# Changing a minibinder against haloacid dehalogenase

The target is a haloacid dehalogenase from Actinomycetes.

Target sequence: MAITTVVFDVNETLSDLTPMGARFAALGAPEGLGPLWFAATLREGMAQATGGELTPFAELATATAAGLLRRHGVADPDAGARHVVDGFLELPVHDDVHGGVAALRSAGLRLVTLSNGAASVAERLLGDHGLREQFDAVLSVEDAGIWKPAPASYAYALQACGVDAAESVMVAVHPWDLHGAARAGMATAWLDRHGDTWPGYLTPPTFTVGALPELAGHLA

Starting binder sequence: SEEKRKEFEKKLKEFWEFFDELNEEFAEENGEPLDITIEDFKKELDEKSKKLPPEAILVLFFYRKLKANPLVSKKFYERVMMLILKIFLQ

This is the structural model for those sequences.
Amino acid sequence: MAITTVVFDVNETLSDLTPMGARFAALGAPEGLGPLWFAATLREGMAQATGGELTPFAELATATAAGLLRRHGVADPDAGARHVVDGFLELPVHDDVHGGVAALRSAGLRLVTLSNGAASVAERLLGDHGLREQFDAVLSVEDAGIWKPAPASYAYALQACGVDAAESVMVAVHPWDLHGAARAGMATAWLDRHGDTWPGYLTPPTFTVGALPELAGHLA
Amino acid sequence: SEEKRKEFEKKLKEFWEFFDELNEEFAEENGEPLDITIEDFKKELDEKSKKLPPEAILVLFFYRKLKANPLVSKKFYERVMMLILKIFLQ
């Protein structure tokens, strides 16, 4: 079966979260809290998924940021959390994203997104960077009722797109997302920008590329 | 098809006219233009057209050429890719 549809993860895969460290630093907290905050937010959402529950990303992200700021002595943690979350709405995309979207569309592929975050955040990201019109759909697990990597989240996306898992590829930087997509029957493409080692306890990706435009050559 | 090839050639000419303008801006800021020519692209197109559409070859060609030059800013790179999207991929 030929791949016709590319499903993108959004956060860190398309958006560059590096500026989030500066948001914490502006409040007097350590810059290293940026990556910790994002990982902790994901942990909370995935923990709820193990119980079959969903709390929206924005709520988890806000609560997690406030907790970290409070622990680091920031005077108004709730206001600080707003500052952090506002920064999350203003992120750049990675350097390889425009070229990657262009290459995949040139190869005739349908593009969609599936995020653990709100669809409106992904819509804004793509719109702000002139990419929205290249995507057929901007999907969120909030409409699926359960977070990635639960299989039902990917099944929701495939049903919403009207595509078989065998005709689709999940693209992400995150091995946990690709493992979940593989269990849902999708091909997977690991976007390994840093030359990392794939975790041996997860299902290997179908494709590995160092930059997004390179994927077009594998899918043609 | 011959029709698709003629349309691609027309859009390629339009693209390169705009790229030349961007390259003039680059030269003003950096002292010399990028050494990226339509002839170099056409050689690569002839060599690689077997599996990829010509538009995808164009994107990958520019990705490699621009990425290889440390003076190319993120903003300049994005302008080139957006130009390709605008002209070829509405």

Every structure and binding outcome here is a computed prediction, with no measurement behind it.

## Leu60 to Gln

Leu60, on the binder's third helix, rests against the target's Pro213. Is changing it to Gln likely to harm binding?

Yes, severe harm is predicted, and the starting design remains the incumbent. The variant has no reliable modelled placement. A polar amide is probably a poor partner for the nonpolar proline ring.

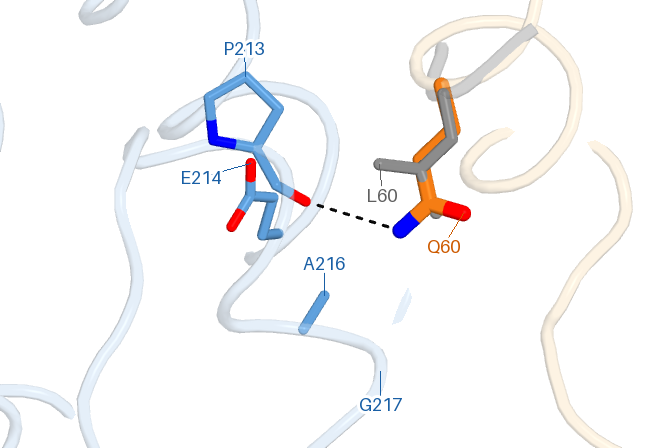
Leu60 to Gln, with the old side chain gray, the new one orange and target residues, including Pro213 and Ala216, blue. These views use one predicted model apiece and draw its polar contacts as dashes; the description keeps to bonds found in a majority of the models.

## Met82 to Thr

Met82, on the binder's fourth helix, touches the target's His98 and Gly130. Is the Thr variant a stronger or weaker binder than the incumbent?

Much weaker, by prediction, with no dependable bound arrangement. Threonine may be too short to reach these residues, and it is less comfortable in a helix.

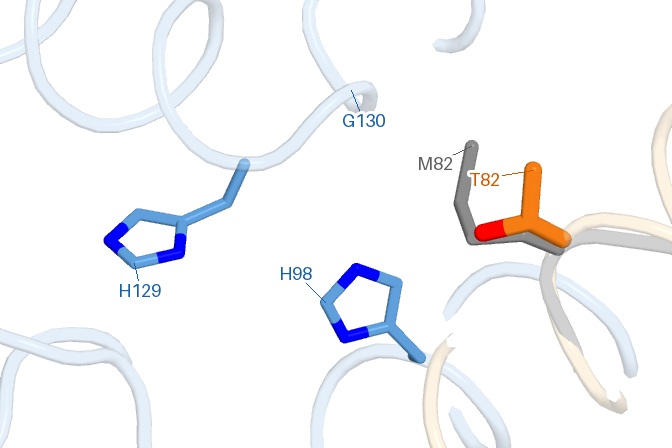
Met82 to Thr beside the target's His98, His129 and Gly130.

## Glu55 to Asn and Met81 to Trp

The binder's Glu55, on helix three, grazes target Ser106, while its Met81, on helix four, lies against target His98 and Gly99. Would I regret ordering Asn55 with Trp81?

Probably, since predicted binding gets far worse. No convincing complex emerges. Tryptophan may be too bulky so close to the target's helix, but either change could be responsible.

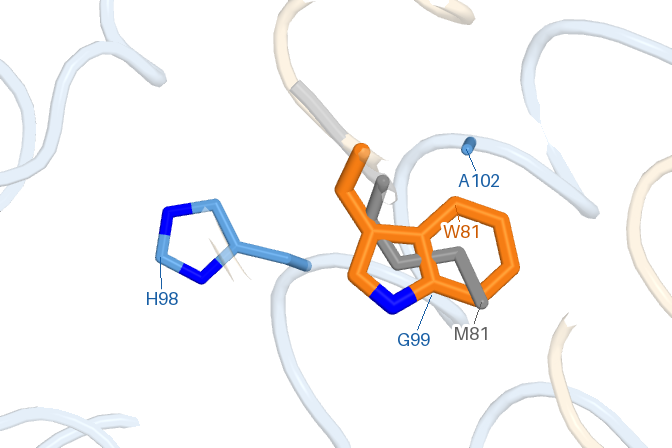
Met81 to Trp beside the target's His98, Gly99 and Ala102.

## Val59 to Ile

Val59, on the binder's third helix, meets the target's Ala102 and Ala103. Does changing it to Ile impair binding?

Yes, predicted binding is impaired, and the binder's placement becomes uncertain. The fit against these alanines may leave little room for another carbon.

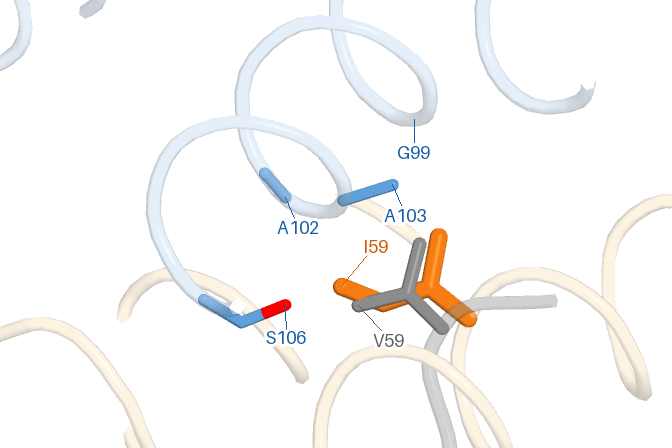
Val59 to Ile near the target's Ala102 and Ala103.

## Leu85 to Met

Leu85, on the binder's fourth helix, contacts the target's Ala102 and Gln134. With Met here, would the binder hold on more firmly?

Yes, far more firmly in the prediction, and this design becomes the incumbent. Met85 keeps both contacts and also reaches target Leu131. Its longer, unbranched side chain seems to slip between the target's helices where leucine stops short.

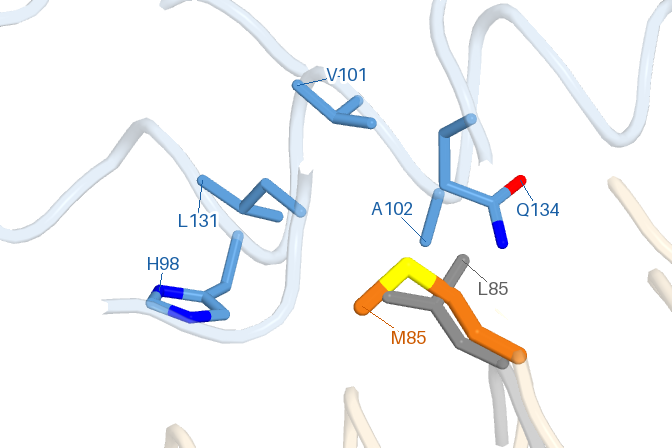
Leu85 to Met among the target's Ala102, Leu131 and Gln134.

## Val59 to Ile alongside Met85

In the new incumbent, binder Val59 still sits on the target's Ala102 and Ala103. Is Ile likely to be harmful in this setting?

Yes, it is predicted to be very harmful. Ile59 adds target Gly99 to its contacts and binder Tyr63 picks up target Ala211, but binder Glu55 leaves target Ser106. The larger side chain may nudge the helix out of position, so added contact need not mean a better fit.

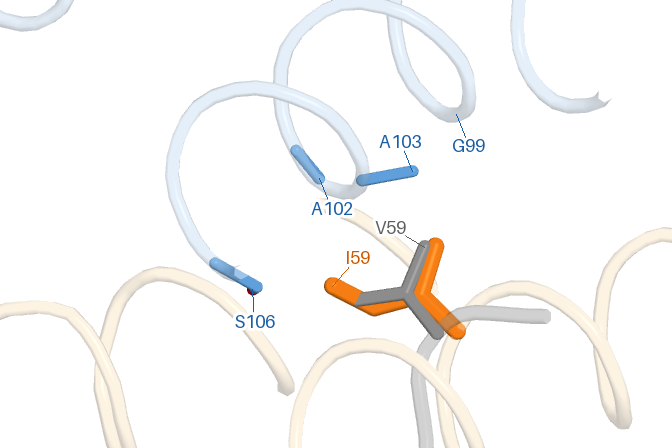
Val59 to Ile with the target's Gly99, Ala102, Ala103 and Ser106.

## Met82 to His and Met85 to Trp

Binder Met82 now touches target His98, and binder Met85 touches target Ala102, Leu131 and Gln134. Is a design with His82 and Trp85 stronger or weaker than the incumbent?

It is expected to be far weaker, and it finds no reliable position on the target. Rigid rings may not fit where flexible chains do, though the two effects cannot be separated.

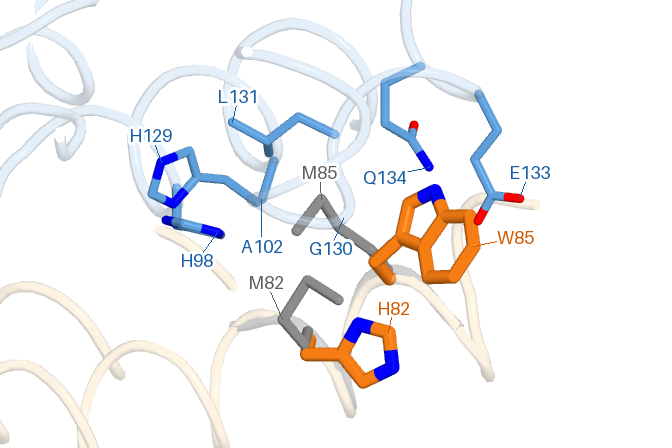
Met82 to His and Met85 to Trp, laid onto the earlier design's pose, near the target's His98, Leu131 and Gln134.

## Val59 to Thr and Met82 to Leu

The binder's Val59 faces target Ala102 and Ala103, and its Met82 faces target His98. Is Thr59 with Leu82 an order I would regret?

No, predicted binding improves, and both changes enter the incumbent. Thr59, about the size of valine, keeps the alanine contacts and adds a hydrogen bond to target Ser106, as does the backbone of binder Glu55. Leu82 touches target His98 and Gly130, while binder Met85 gains target His98 and Val101. Hydrogen bonding and closer packing may both help, but neither change is tested alone.

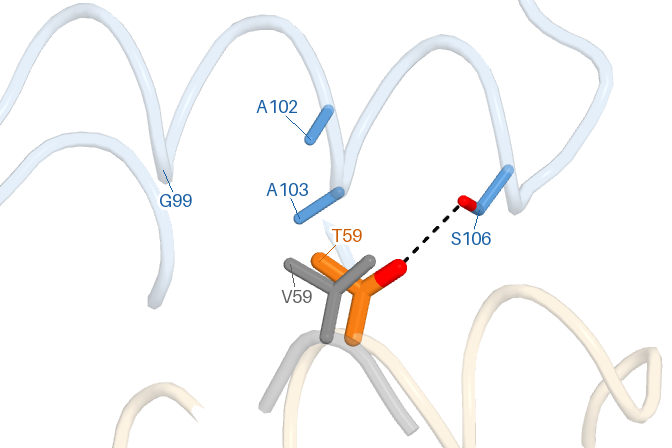
Val59 to Thr near the target's Ala102, Ala103 and Ser106.

## Glu78 to Ser

Glu78, on the binder's fourth helix, lies against the target's His98. Does Ser here impair binding?

Yes, computed binding falls sharply. Ser78 still touches that histidine and even hydrogen bonds to it, but binder Tyr77 loses its hydrogen bond to the backbone of target Gly99. Glutamate's length or charge may be worth more than the new bond.

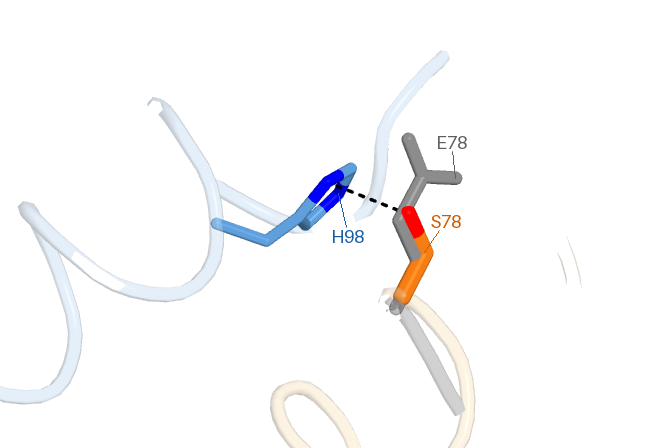
Glu78 to Ser beside the target's His98.

## Glu78 to Met

The incumbent still has Glu78 against target His98. Would Met in its place give a firmer hold?

No, the predicted hold is less firm. Met78 keeps the histidine contact, and binder Tyr77 again loses its bond to target Gly99. Methionine costs less than serine, which suggests that length helps but cannot replace the carboxylate.

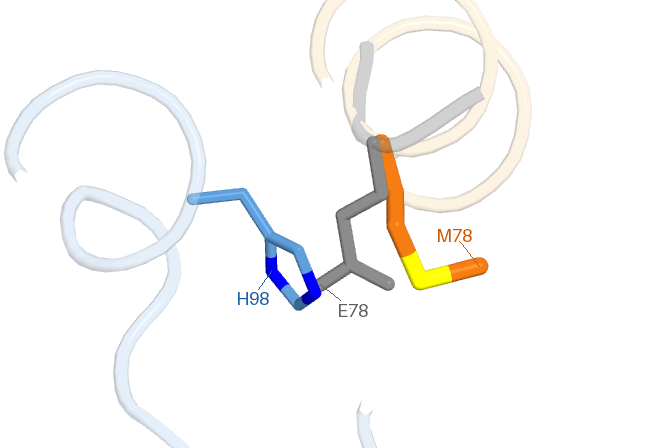
Glu78 to Met beside the target's His98.

## Tyr63 to Asp

Tyr63, on the binder's third helix, leans on the target's Pro213. Is changing it to Asp likely to harm binding?

No, a benefit is predicted, and Asp63 is carried forward. It keeps the proline contact, while binder Tyr77 loses its hydrogen bond to target Gly99. That bond therefore seems dispensable, and an unlikely sole cause of the Glu78 results. The contacts do not explain this gain.

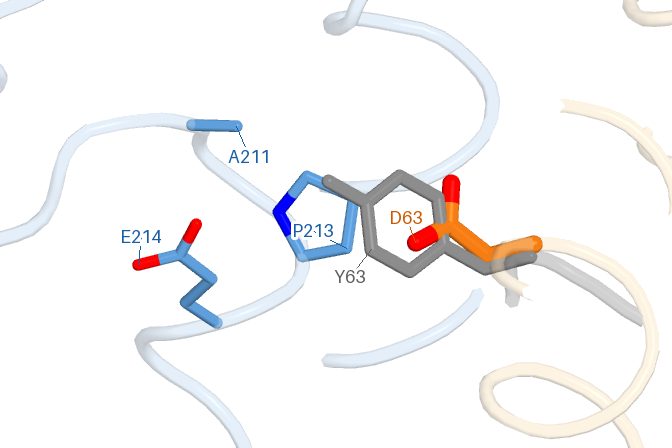
Tyr63 to Asp near the target's Ala211, Pro213 and Glu214.

## Leu52 to Asp and Gln90 to Leu

Both binder residues lie in loops, with Leu52 brushing target Ala216, Gly217 and Ala220, and Gln90 brushing target Glu133. Do Asp52 and Leu90 make a stronger or weaker binder?

A much weaker one is predicted. Leu90 settles against target Glu133, but Asp52 has no lasting contact. The binder's Pro53 and Ala56 leave target Ala107, and its Leu60 leaves target Pro213. These losses lie near binder position 52, hinting that its leucine supports that edge, though neither change is isolated.

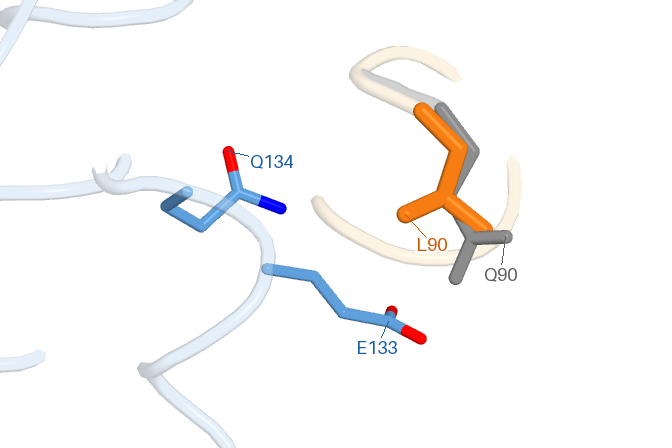
Gln90 to Leu beside the target's Glu133 and Gln134.

## Leu52 to Asn and Tyr77 to Phe

Binder Leu52 skims the same target patch, and Tyr77, on the binder's fourth helix, touches target Gly99. Would I regret ordering Asn52 with Phe77?

Probably, as modelled binding gets far worse. Phe77 keeps the glycine contact, but Asn52 disengages, and the same contacts with target Ala107 and Pro213 disappear. The repeated pattern points toward the polar replacement of Leu52, without proving it.

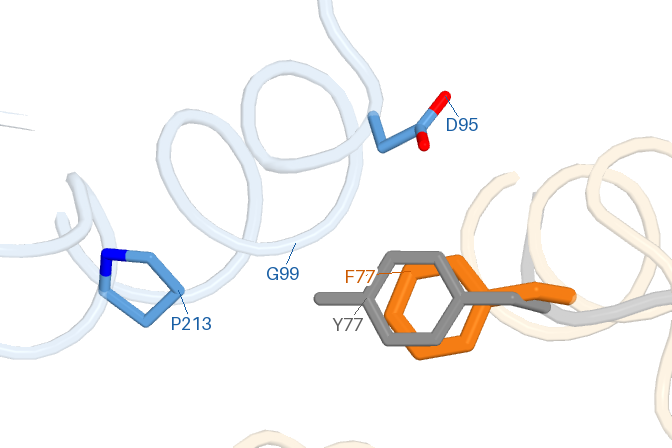
Tyr77 to Phe with the target's Asp95, Gly99 and Pro213.

## Gln90 to Pro

Gln90, the binder's last residue, only just reaches target Glu133. Does Pro here impair binding?

No, predicted binding is about the same, and the incumbent keeps Gln90. Pro90 makes no consistent contact, and binder Met85 loses target Val101. A chain end probably tolerates proline because no helix follows for it to disrupt.

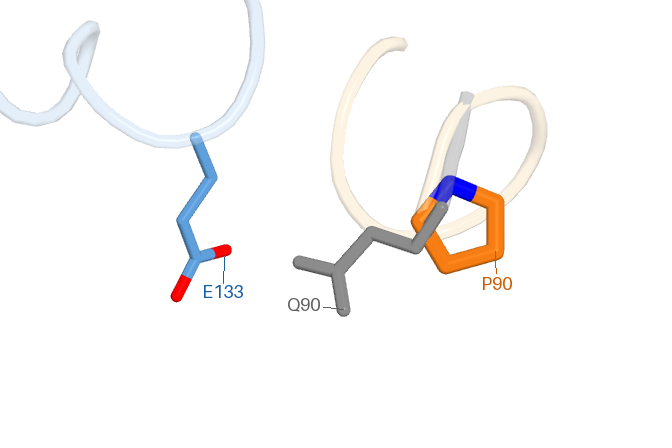
Gln90 to Pro beside the target's Glu133.

## Lys67 to Trp

Lys67, on the binder's third helix, lightly touches the target's Ala211 and Pro213. Would Trp make the binder hold on more firmly?

No, far less firmly, according to the prediction. Trp67 merely grazes target Asp95, while the binder's Pro53 and Ala56 lose target Ala107. The bulky ring may tilt the helix and lift its other end.

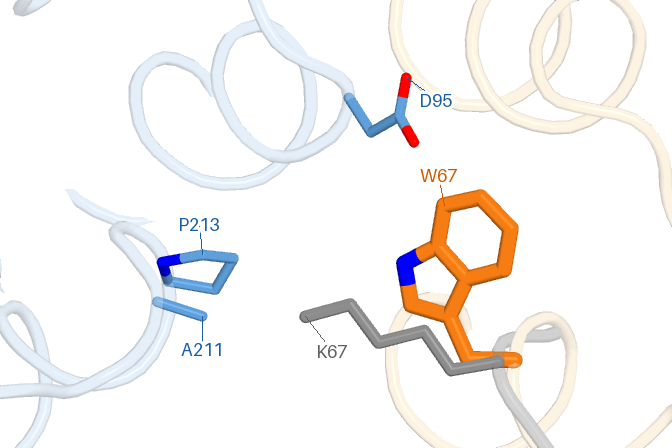
Lys67 to Trp with the target's Asp95, Ala211 and Pro213.

## Leu89 to Tyr

Leu89, in the binder's closing loop, covers the target's Ala102, Arg105 and Ser106. Is Tyr likely to be harmful here?

Yes, a large loss is predicted. Tyr89 hydrogen bonds to the backbone of target Arg105 and Ser106, and binder Leu52 gains target Ala220. However, Tyr89 gives up target Ala102, and binder Met85 loses target His98. Snug central packing appears to outweigh the added bonds.

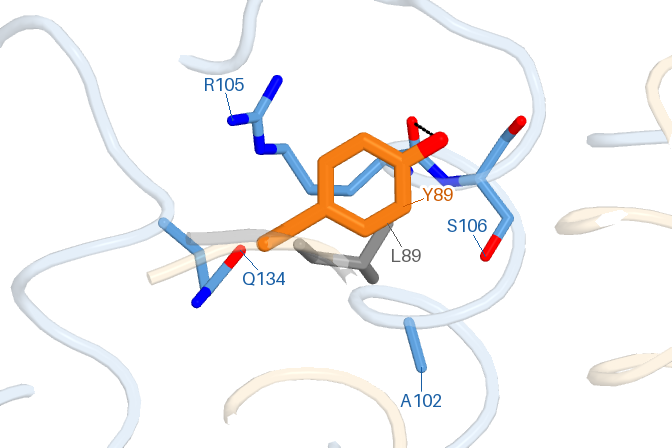
Leu89 to Tyr near the target's Ala102, Arg105 and Ser106.

## Asp63 to Ile

Binder Asp63 sits against target Pro213. Is the Ile variant stronger or weaker than the incumbent?

Weaker, as computed. Ile63 touches target Gly99 as well as Pro213, but the binder's Pro53 and Ala56 lose target Ala107, and its Leu60 loses the proline. The new contact may come at the price of shifting helix three.

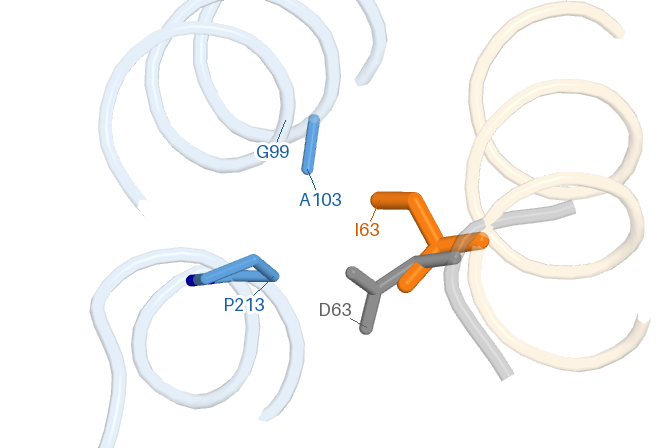
Asp63 to Ile with the target's Gly99, Ala103 and Pro213.

## Leu60 to Phe and Asp63 to Glu

The binder's Leu60 and Asp63 both touch target Pro213. Would I regret ordering Phe60 with Glu63?

Probably, because predicted binding drops steeply. Glu63 keeps the proline contact, but Phe60 moves to target Ala103 and Ala216. Binder Pro53 loses target Ala107, and binder Glu55 loses both its packing and its backbone hydrogen bond with target Ser106. Either larger side chain, or both, may pry the helix away.

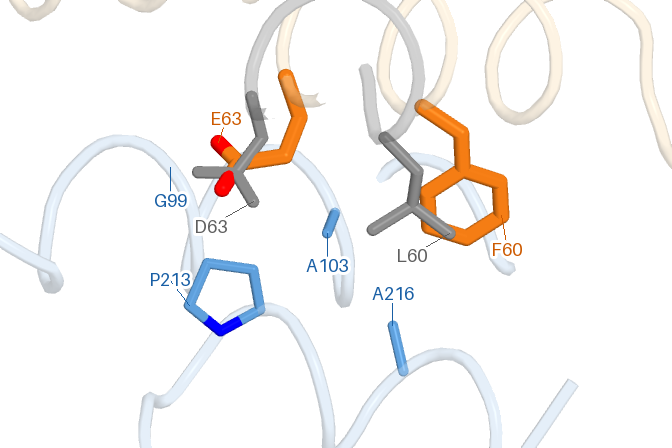
Leu60 to Phe and Asp63 to Glu near the target's Ala103, Pro213 and Ala216.

## What the target wants from a binder

The best design carries Leu85 to Met, Val59 to Thr, Met82 to Leu and Tyr63 to Asp. It is predicted to bind far better than the start, with a confidently modelled interface.

Final binder sequence: SEEKRKEFEKKLKEFWEFFDELNEEFAEENGEPLDITIEDFKKELDEKSKKLPPEAILTLFFDRKLKANPLVSKKFYERVMLLIMKIFLQ

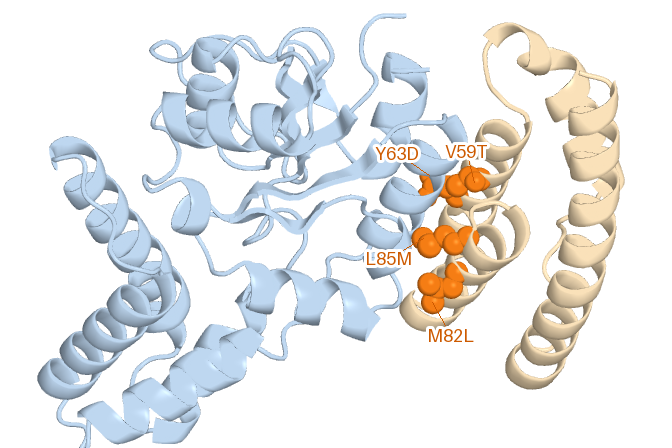
The whole final complex, with the target pale blue, the binder pale orange and the side chains that differ from the start as orange spheres.

On the binder's fourth helix and tail, the predictions favor nonpolar, nonaromatic side chains. Met81, Leu82, Met85 and Leu89 line the target helix from His98 to Ser106, and Met85, which also reaches target Leu131, gives the clearest single gain. Binder Glu78 is preferred over Ser or Met beside target His98. Binder Lys74, never varied, keeps a salt bridge to target Asp95 and a hydrogen bond to the backbone of target Val93.

On and beside the binder's third helix, the predictions favor a compact fit: a valine-sized Thr59 that can bond to target Ser106, Leu60 and a short Asp63 against target Pro213, and probably a nonpolar Leu52. They argue against extra bulk at binder positions 59 and 67, Gln at 60, Thr at 82 and Tyr at 89. Less certainly, since these come from paired changes, they disfavor rings at 60, 81, 82 and 85 and polar residues at 52. Above all, they discourage buying a new contact by loosening the packing around the target's Ala102, Ser106 and Ala107.